# Side-chain replacements in an antibody against HI_0487

The target is HI_0487, an uncharacterized protein from Haemophilus influenzae. Its largely helical site combines hydrophobic surface with several basic residues.

Target sequence: MRLFKQLERWKIRRQINQSIIDVIFRLRDRLAHYWQADVNTPQVDFMLLHIACSLGRIERGGCVSSLYSEMLEEMQSAVIFPQVLAIHQDLLKLMPFSIPEAEQTYFLANIHSLVLEQKQLKPLK

Starting antibody Fv: VH: EVTLKESGPALVKPTQTLTLTCTFSGFIFGPDVDIVGWIRQPPGKALEWLANIYSEDNYDYNPSLKNRLTISKDTSKNQVVLTMTNMDPVDTATYYCARVLYDVFLVWGQGTMVTVSS VL: DIQMTQSPSSLSASVGDRVTITCLASEDIDDDLAWYQQKPGKAPKLLIYAASTLQSGVPSRFSGSGSGTDYTLTISSLQPEDFATYYCQQGKSLPWTFGGGTKVEIK

A model of the two together, with the target as the first chain:
């Protein structure tokens, strides 16, 4: 699995640790089995790689600037936003520590893209 | 859907510096995973890898061009900039930016033709 | 640098033909091989990565095989939209390098 190879490369470079890798695979399983996403796509891999780097940065005490306010407002006003938010909130429960709001804006952007690209993606009740 | 678009001059004189900008269109995955590579293709010839940028502090250059290339990333503008110094007629090519995943070029821009001529 | 030798440099084929293109690496690239399709005036498009994994949206008539230094792209039943130039690319070590291309023309 090429996702695992990339995560191991970042672990060797000390950008992430094994605990973060384990979280990434739990997130992937949650997307596949609860949210019924196709997780064998580059888009899901990009999303998971971003989350891995974000977790590594947060663990080192860092944080990024928020996503552009115009883009965030556009996403929040989209018809799909309730679905995006539901997925986001569910995945946050698997995070190993508190995620700064600025970092969460990129998680939301990734999930927004996922919902747009996977028309078969359906939330479970 | 993510798309990429190259912009820069179509004509450059020998010895001048070329500056190319790659602008993302679509969704941003994050400042440290919007991985962009640059590739060029001289007319009728093979593709040549130039550079990758992984983050503001993490990038790689083709060793044959290392002293001539500078790559930078501005995630606030969804842009990557490539600078190539001391241009020569042999550098005439179509220049592409592309999204990188797993050591492959997943999504390519349309390309921009750069001619180096006096 | 890892040299990629692609053959043939060109071929002519009819719609419905089985087409095979080969790519030889100067050293073992551990299945870190991609195949691209390029039509005139257009950017390359990824077909296959990791030697045999089909990119999303690519028709199943395309397949990749091989290991070590020897890799093959196969089009099982050539279609009119498949007339293009095909390139291989190794991703094992920097600098990443491409084959010289194979032009597939209609007969």
């Amino acid at each position: 699995m090429r996702l695992f190879k990339q995560l191991e490369r970042w672990k060797i470079r000390r950008q992430i640790n094994q605990s973060i890798i384990d979280v990434i695979f739990r997130l992937r399983d949650r997307l596949a089995h609860y949210w019924q996403a196709d997780v064998n796509t580059p888009q899901v891999d990009f999303m998971l790689l971003h989350i891995a780097c974000s977790l590594g940065r947060i663990e080192r005490g860092g944080c990024v600037s928020s996503l552009y306010s115009e883009m965030l407002e556009e996403m929040q006003s989209a018809v799909i936003f309730p679905q995006v938010l539901a997925i986001h909130q569910d995945l946050l429960k698997l995070m190993p520590f508190s995620i700064p709001e600025a970092e969460q804006t990129y998680f939301l952007a990734n999930i927004h893209s996922l919902v747009l690209e996977q028309k078969q993606l359906k939330p479970l009740k | 859907e993510v798309t990429l678009k190259e912009s820069g001059p179509a004509l450059v004189k020998p010895t001048q510096t070329l500056t190319l900008t790659c602008t993302f269109s679509g969704f941003i995955f994050g400042p440290d995973v919007d991985i962009v590579g640059w590739i060029r293709q001289p007319p009728g010839k093979a593709l040549e890898w130039l550079a990758n940028i992984y983050s503001e502090d993490n990038y790689d250059y083709n060793p044959s061009l290392k002293n001539r290339l500078t790559i930078s990333k501005d995630t606030s503008k969804n842009q990557v900039v490539l600078t190539m110094t001391n241009m020569d007629p042999v550098d005439t090519a179509t220049y592409y930016c592309a999204r990188v995943l797993y050591d492959v070029f997943l999504v390519w821009g349309q390309g921009t033709m750069v001619t180096v001529s006096s | 640098d890892i040299q990629m030798t692609q053959s043939p440099s060109s071929l002519s084929a009819s719609v419905g033909d089985r087409v095979t293109i080969t790519c030889l690496a100067s050293e073992d690239i551990d299945d870190d091989l991609a195949w691209y399709q390029q039509k005139p005036g257009k950017a390359p498009k990824l077909l296959i990565y990791a030697a045999s994994t089909l990119q999303s949206g690519v028709p199943s008539r395309f397949s990749g095989s091989g290991s070590g230094t020897d890799y093959t792209l196969t089009i099982s039943s050539l279609q009119p939209e498949d007339f293009a130039t095909y390139y291989c690319q190794q991703g094992k070590s920097l600098p990443w390098t491409f084959g010289g291309g194979t032009k597939v023309e209609i007969k």

All structures and binding effects here are computed predictions, not experimental findings. Numbering is sequential along each chain, and each variant is made from and compared with the reference, the best design so far.

Initially, heavy-chain Leu101 and Leu106 cover target Pro42 and Phe46, while heavy-chain Tyr102 hydrogen-bonds to target Asp45. Binder aspartates pair with target Arg2, Lys5, Arg9 and Arg57.

## Heavy-chain valine in place of Ile28, leucine in place of Gly30, isoleucine in place of Val100

Predicted affinity probably decreases relative to the reference. Binder Ile28 originally rests against target Leu67 and Met71. Valine might shorten that reach, but the variant has no reliable pose to confirm it.

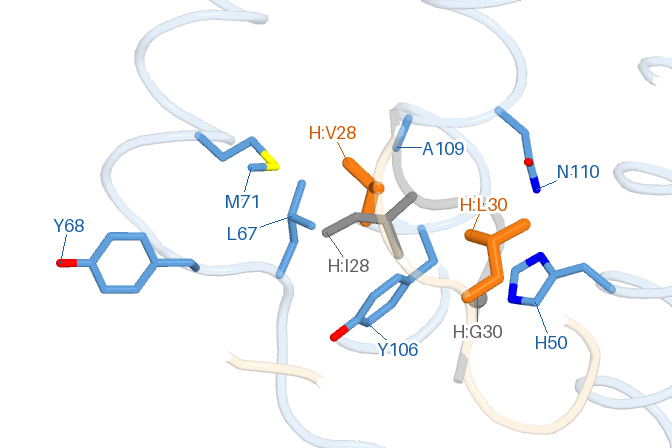
Heavy-chain Val28 and Leu30 (orange, old residues gray) appear with target His50, Leu67, Met71 and Tyr106 (blue). In every panel, a dashed line is a polar contact in that particular model; the text counts only contacts that most of the models share.

## Heavy-chain lysine in place of Tyr59, isoleucine in place of Val100, phenylalanine in place of Leu101

In modelled binding, the advantage goes to the reference. Of the replaced residues, only Leu101 has substantial contacts, with target Pro42 and Phe46. The variant's placement is uncertain, leaving the cause open.

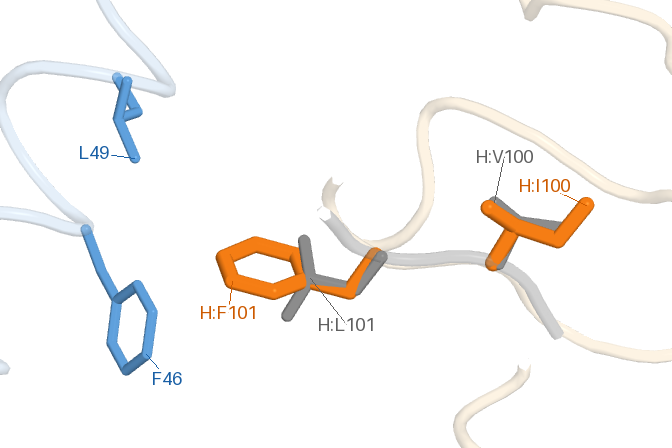
Heavy-chain Phe101 and Ile100, overlaid with the reference, appear with target Phe46 and Leu49.

## Heavy-chain leucine in place of Gly26, tyrosine in place of Phe27, tryptophan in place of Tyr102

The binder is predicted to hold on more loosely than the reference does. Tryptophan lacks the tyrosine hydroxyl suited to target Asp45, a possible cost, although no dependable pose emerges and the replacements cannot be separated.

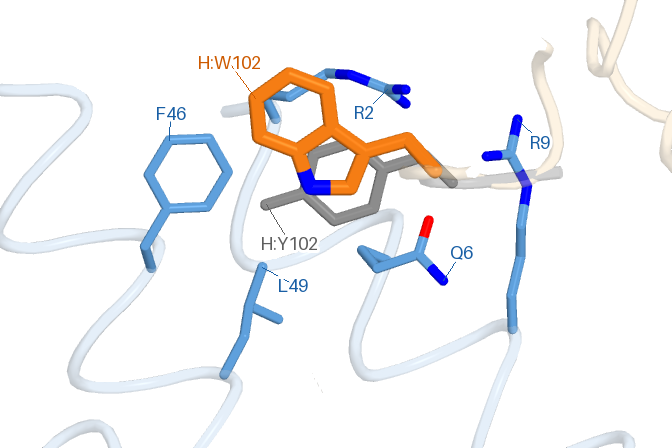
Heavy-chain Trp102, overlaid with the reference, appears with target Arg2, Gln6 and Phe46.

## Heavy-chain valine in place of Ile28, leucine in place of Gly30

Computed affinity roughly matches the reference, which stays. Binder Val28 loses target Leu67 and only grazes Met71, binder Leu30 finds no steady partner, and heavy-chain Asp103 gains a salt bridge to target Arg2. The first variant differs only by Ile100, suggesting that isoleucine is unhelpful in that setting.

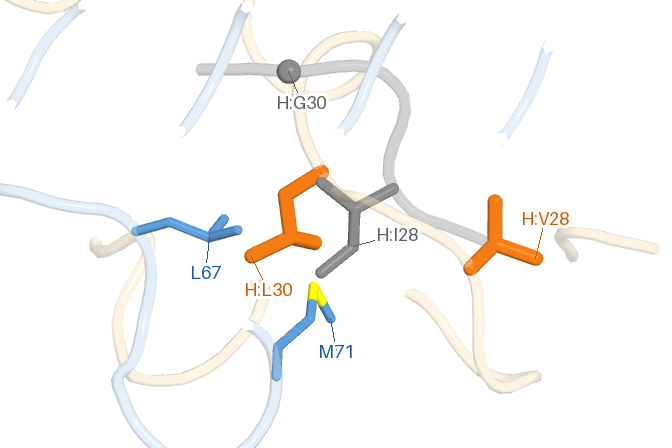
Heavy-chain Val28 and Leu30, overlaid with the reference, appear with target Leu67 and Met71.

## Heavy-chain glutamate in place of Asp32, methionine in place of Leu101, phenylalanine in place of Asp103

The predicted advantage lies with the reference. Its two aspartates pair with target Arg57 and Arg9. Glutamate lengthens one acid and phenylalanine removes the other, plausibly upsetting those bridges, though the new contacts are unresolved.

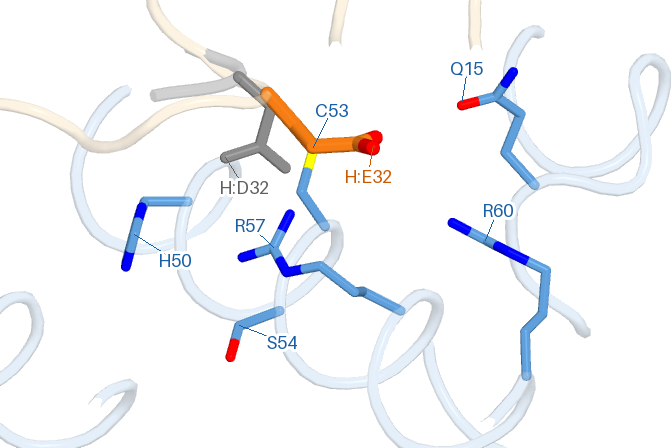
Heavy-chain Glu32 appears with target Cys53, Arg57 and Arg60.

## Heavy-chain alanine in place of Pro31, asparagine in place of Asp60, serine in place of Asp103

The modelled grip is looser than the reference's. Binder Pro31 originally lies against target Val64 and Tyr106. Losing its rigid ring, or the charge facing target Arg9, could matter, but the variant cannot be placed reliably.

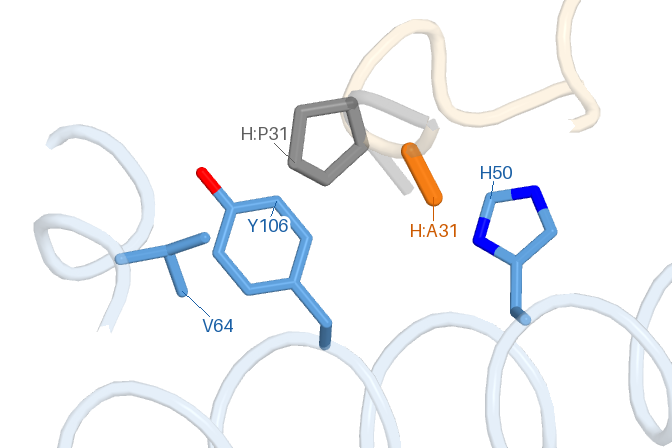
Heavy-chain Ala31 appears with target His50, Val64 and Tyr106.

## Heavy-chain phenylalanine in place of Ile28, isoleucine in place of Val100; light-chain aspartate in place of Gln55

Predicted affinity probably falls below the reference. An aromatic ring may fit target Leu67 and Met71 less well than isoleucine, but the geometry is uncertain and either accompanying replacement could contribute.

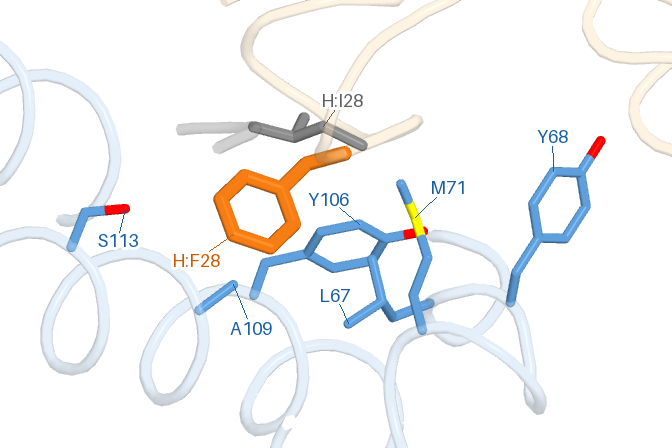
Heavy-chain Phe28 appears with target Leu67, Tyr68 and Met71.

## Heavy-chain phenylalanine in place of Leu101, histidine in place of Leu106; light-chain aspartate in place of Gln55

Computed binding is about tied, so the reference stays. Binder Phe101 still covers target Pro42 and Phe46, whereas binder His106 only brushes the latter. The pose moves, and new packing by heavy-chain Phe27 and Phe29 may compensate.

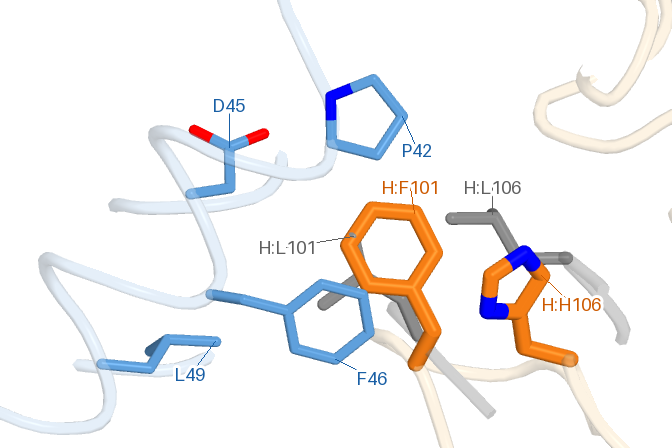
Heavy-chain Phe101 and His106 appear with target Pro42 and Phe46.

## Heavy-chain phenylalanine in place of Gly30, asparagine in place of Glu56, lysine in place of Tyr59

The binder is expected to hold on more loosely than the reference does. The original residues make little or no target contact and the new pose is uncertain, so contacts do not explain the loss.

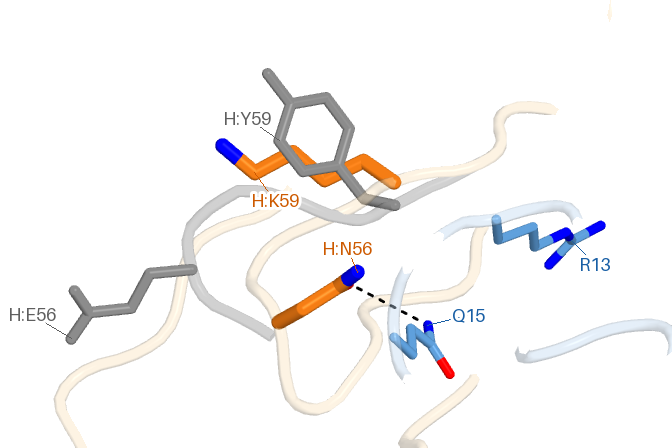
Heavy-chain Asn56 and Lys59, overlaid with the reference, appear with target Arg13 and Gln15.

## Heavy-chain leucine in place of Gly30, isoleucine in place of Val100; light-chain aspartate in place of Lys92

Predicted affinity increases, and this variant becomes the reference. Binder Asp92 forms a salt bridge with target Lys5, where lysine had no steady partner, while binder Leu30 and Ile100 make only glancing contacts. An acid suits this basic patch, but the binder also repositions, bringing heavy-chain Ile35 and Tyr102 against target Leu49, so no single replacement earns the credit.

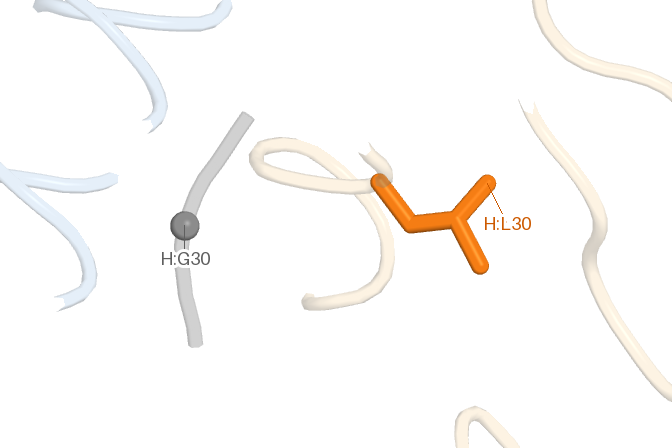
Heavy-chain Leu30 is overlaid with the previous reference, with no target residue close enough to draw.

## Heavy-chain valine in place of Ile28, glycine in place of Ile35, alanine in place of Val104

The modelled advantage goes to the variant, which becomes the reference. All three side chains shrink, giving up packing against target Leu116 and Leu49, while heavy-chain Val33 regains target His50 in a shifted pose. Less bulk may let the loops settle better.

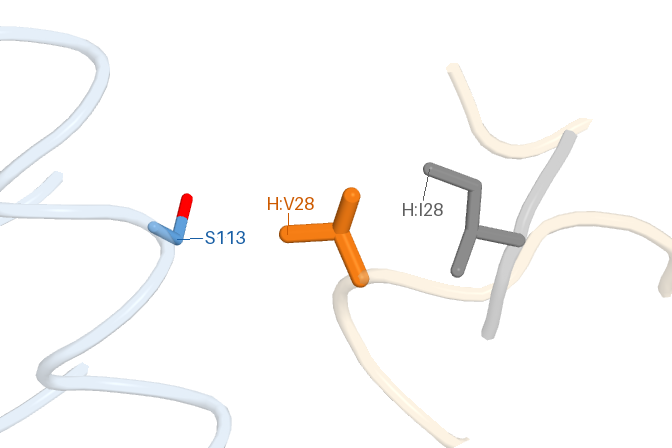
Heavy-chain Val28, overlaid with the previous reference, appears with target Ser113.

## Heavy-chain isoleucine in place of Val28; light-chain asparagine in place of Gln55, lysine in place of Asp92

The binder is predicted to hold on about as tightly as the reference, which is retained. The bridge from binder Asp92 to target Lys5 disappears, while binder Ile28 meets target Met71 and Ala109. Added packing may offset the lost charge pair.

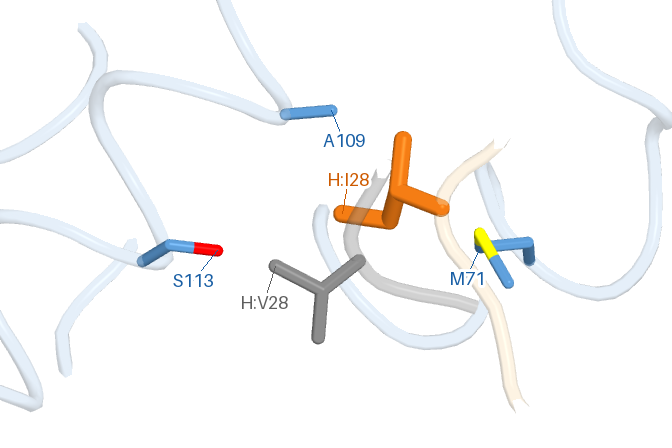
Heavy-chain Ile28 appears with target Met71, Ala109 and Ser113.

## Heavy-chain isoleucine in place of Val36; light-chain valine in place of Ile29, leucine in place of Gln55

Computed affinity rises above the reference, and all three replacements carry forward. Unlike glutamine, binder Leu55 settles against target Pro42, a good nonpolar match. The other two lack steady target contacts but could influence the accompanying change of pose.

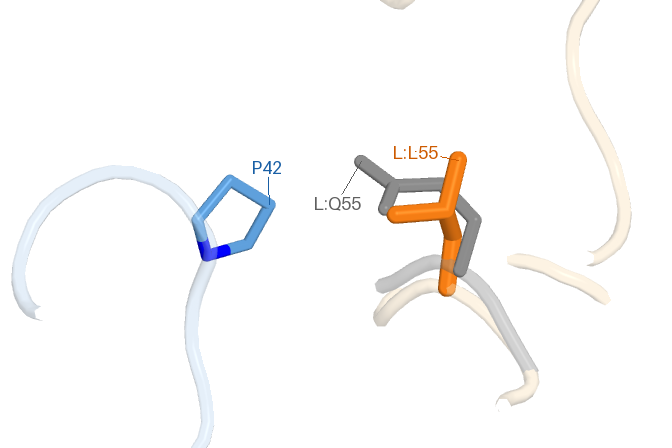
Light-chain Leu55, overlaid with the previous reference, appears with target Pro42.

## Heavy-chain phenylalanine in place of Pro31, glutamate in place of Asp103; light-chain isoleucine in place of Leu55

The reference has a large predicted advantage. Binder Glu103 keeps the bridge to target Arg9 but loses Arg2, and binder Ile55 misses target Pro42. Binder Phe31 reaches target Tyr106, yet heavy-chain Val28 and Leu30 lose packing as the pose changes. Preserving charge or hydrophobicity evidently need not preserve contacts.

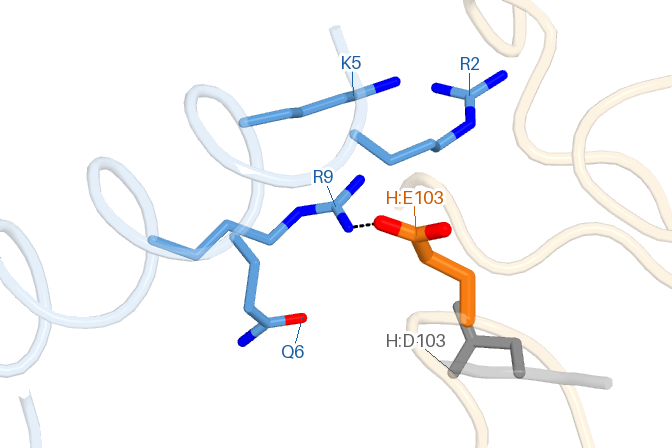
Heavy-chain Glu103 appears with target Arg2, Lys5 and Arg9.

## Heavy-chain glycine in place of Leu30, phenylalanine in place of Leu101; light-chain aspartate in place of Leu55

The modelled hold is far looser than the reference's. These leucines cover target His50, Tyr106, Pro42 and Phe46. No trustworthy pose emerges, but binder Phe101 and Asp55 also appear in an earlier tie, so the loss may reflect packing since acquired by Leu30 and Leu55.

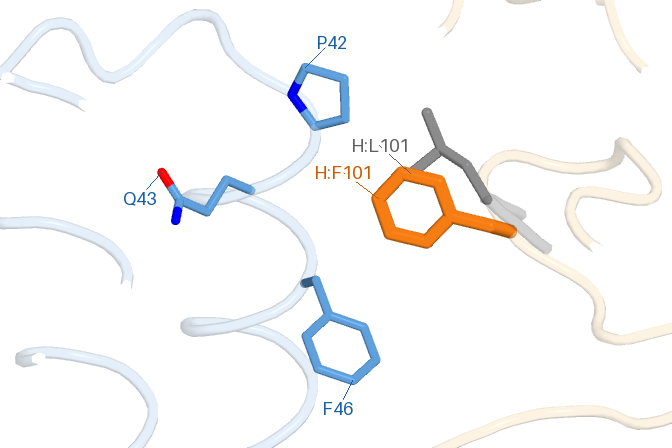
Heavy-chain Phe101 appears with target Pro42, Gln43 and Phe46.

## Heavy-chain histidine in place of Tyr54, asparagine in place of Glu56

Predicted affinity increases relative to the reference, and both replacements are kept. Neither position steadily contacts the target before or after, so the effect seems indirect. Heavy-chain Leu30 trades target Tyr106 for Phe46 and Asn110, while heavy-chain Pro31 gains target Val64.

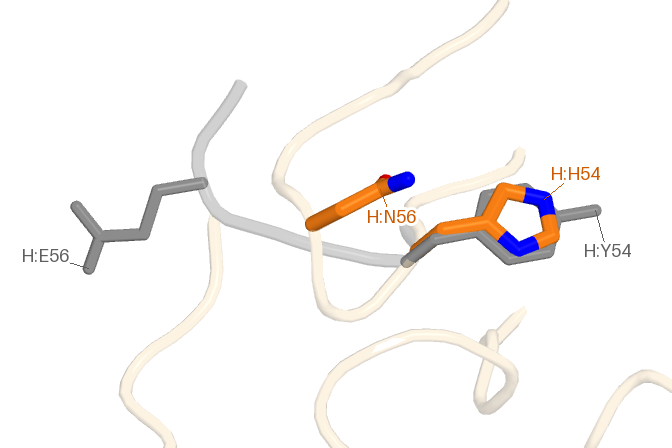
Heavy-chain His54 and Asn56 appear with no target residue close enough to draw.

## What the target wants

This last variant is the best overall, with far better predicted binding than the start and a confidently modelled interface.

Final sequence: VH: EVTLKESGPALVKPTQTLTLTCTFSGFVFLPDVDGIGWIRQPPGKALEWLANIHSNDNYDYNPSLKNRLTISKDTSKNQVVLTMTNMDPVDTATYYCARILYDAFLVWGQGTMVTVSS VL: DIQMTQSPSSLSASVGDRVTITCLASEDVDDDLAWYQQKPGKAPKLLIYAASTLLSGVPSRFSGSGSGTDYTLTISSLQPEDFATYYCQQGDSLPWTFGGGTKVEIK

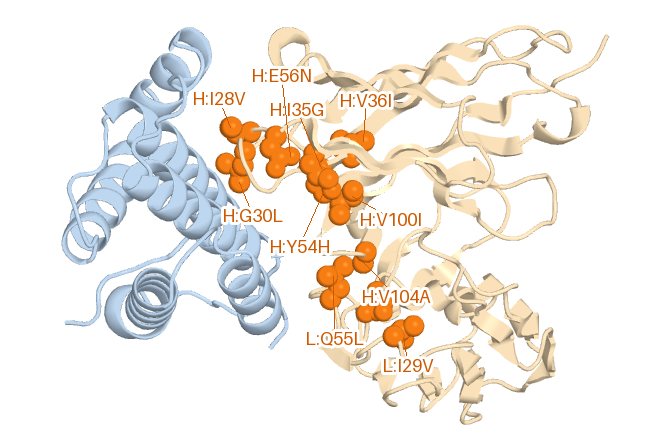
The final complex shows the target in pale blue, the binder in pale orange and the changed side chains as orange spheres.

The predictions favor nonpolar cover for target Pro42 and Phe46, supplied by heavy-chain Leu101 and Leu106, with light-chain Leu55 joining at the proline. Aliphatic heavy-chain Val28, Leu30, Pro31 and Val33 extend that cover across target His50, Val64, Leu67 and Tyr106. Heavy-chain Tyr102 combines aromatic packing with a hydrogen bond to target Asp45.

They also favor acids facing the target's basic residues: heavy-chain Asp32 at Arg57, heavy-chain Asp103 at Arg2, light-chain Asp30 at Lys5, and light-chain Asp32 at Arg2, Lys5 and Arg9.

Variants that replace heavy-chain Asp103 or Tyr102, or put phenylalanine at heavy-chain positions 30 or 31, are predicted to bind more weakly. Those changes are best avoided, although each is tested only alongside others.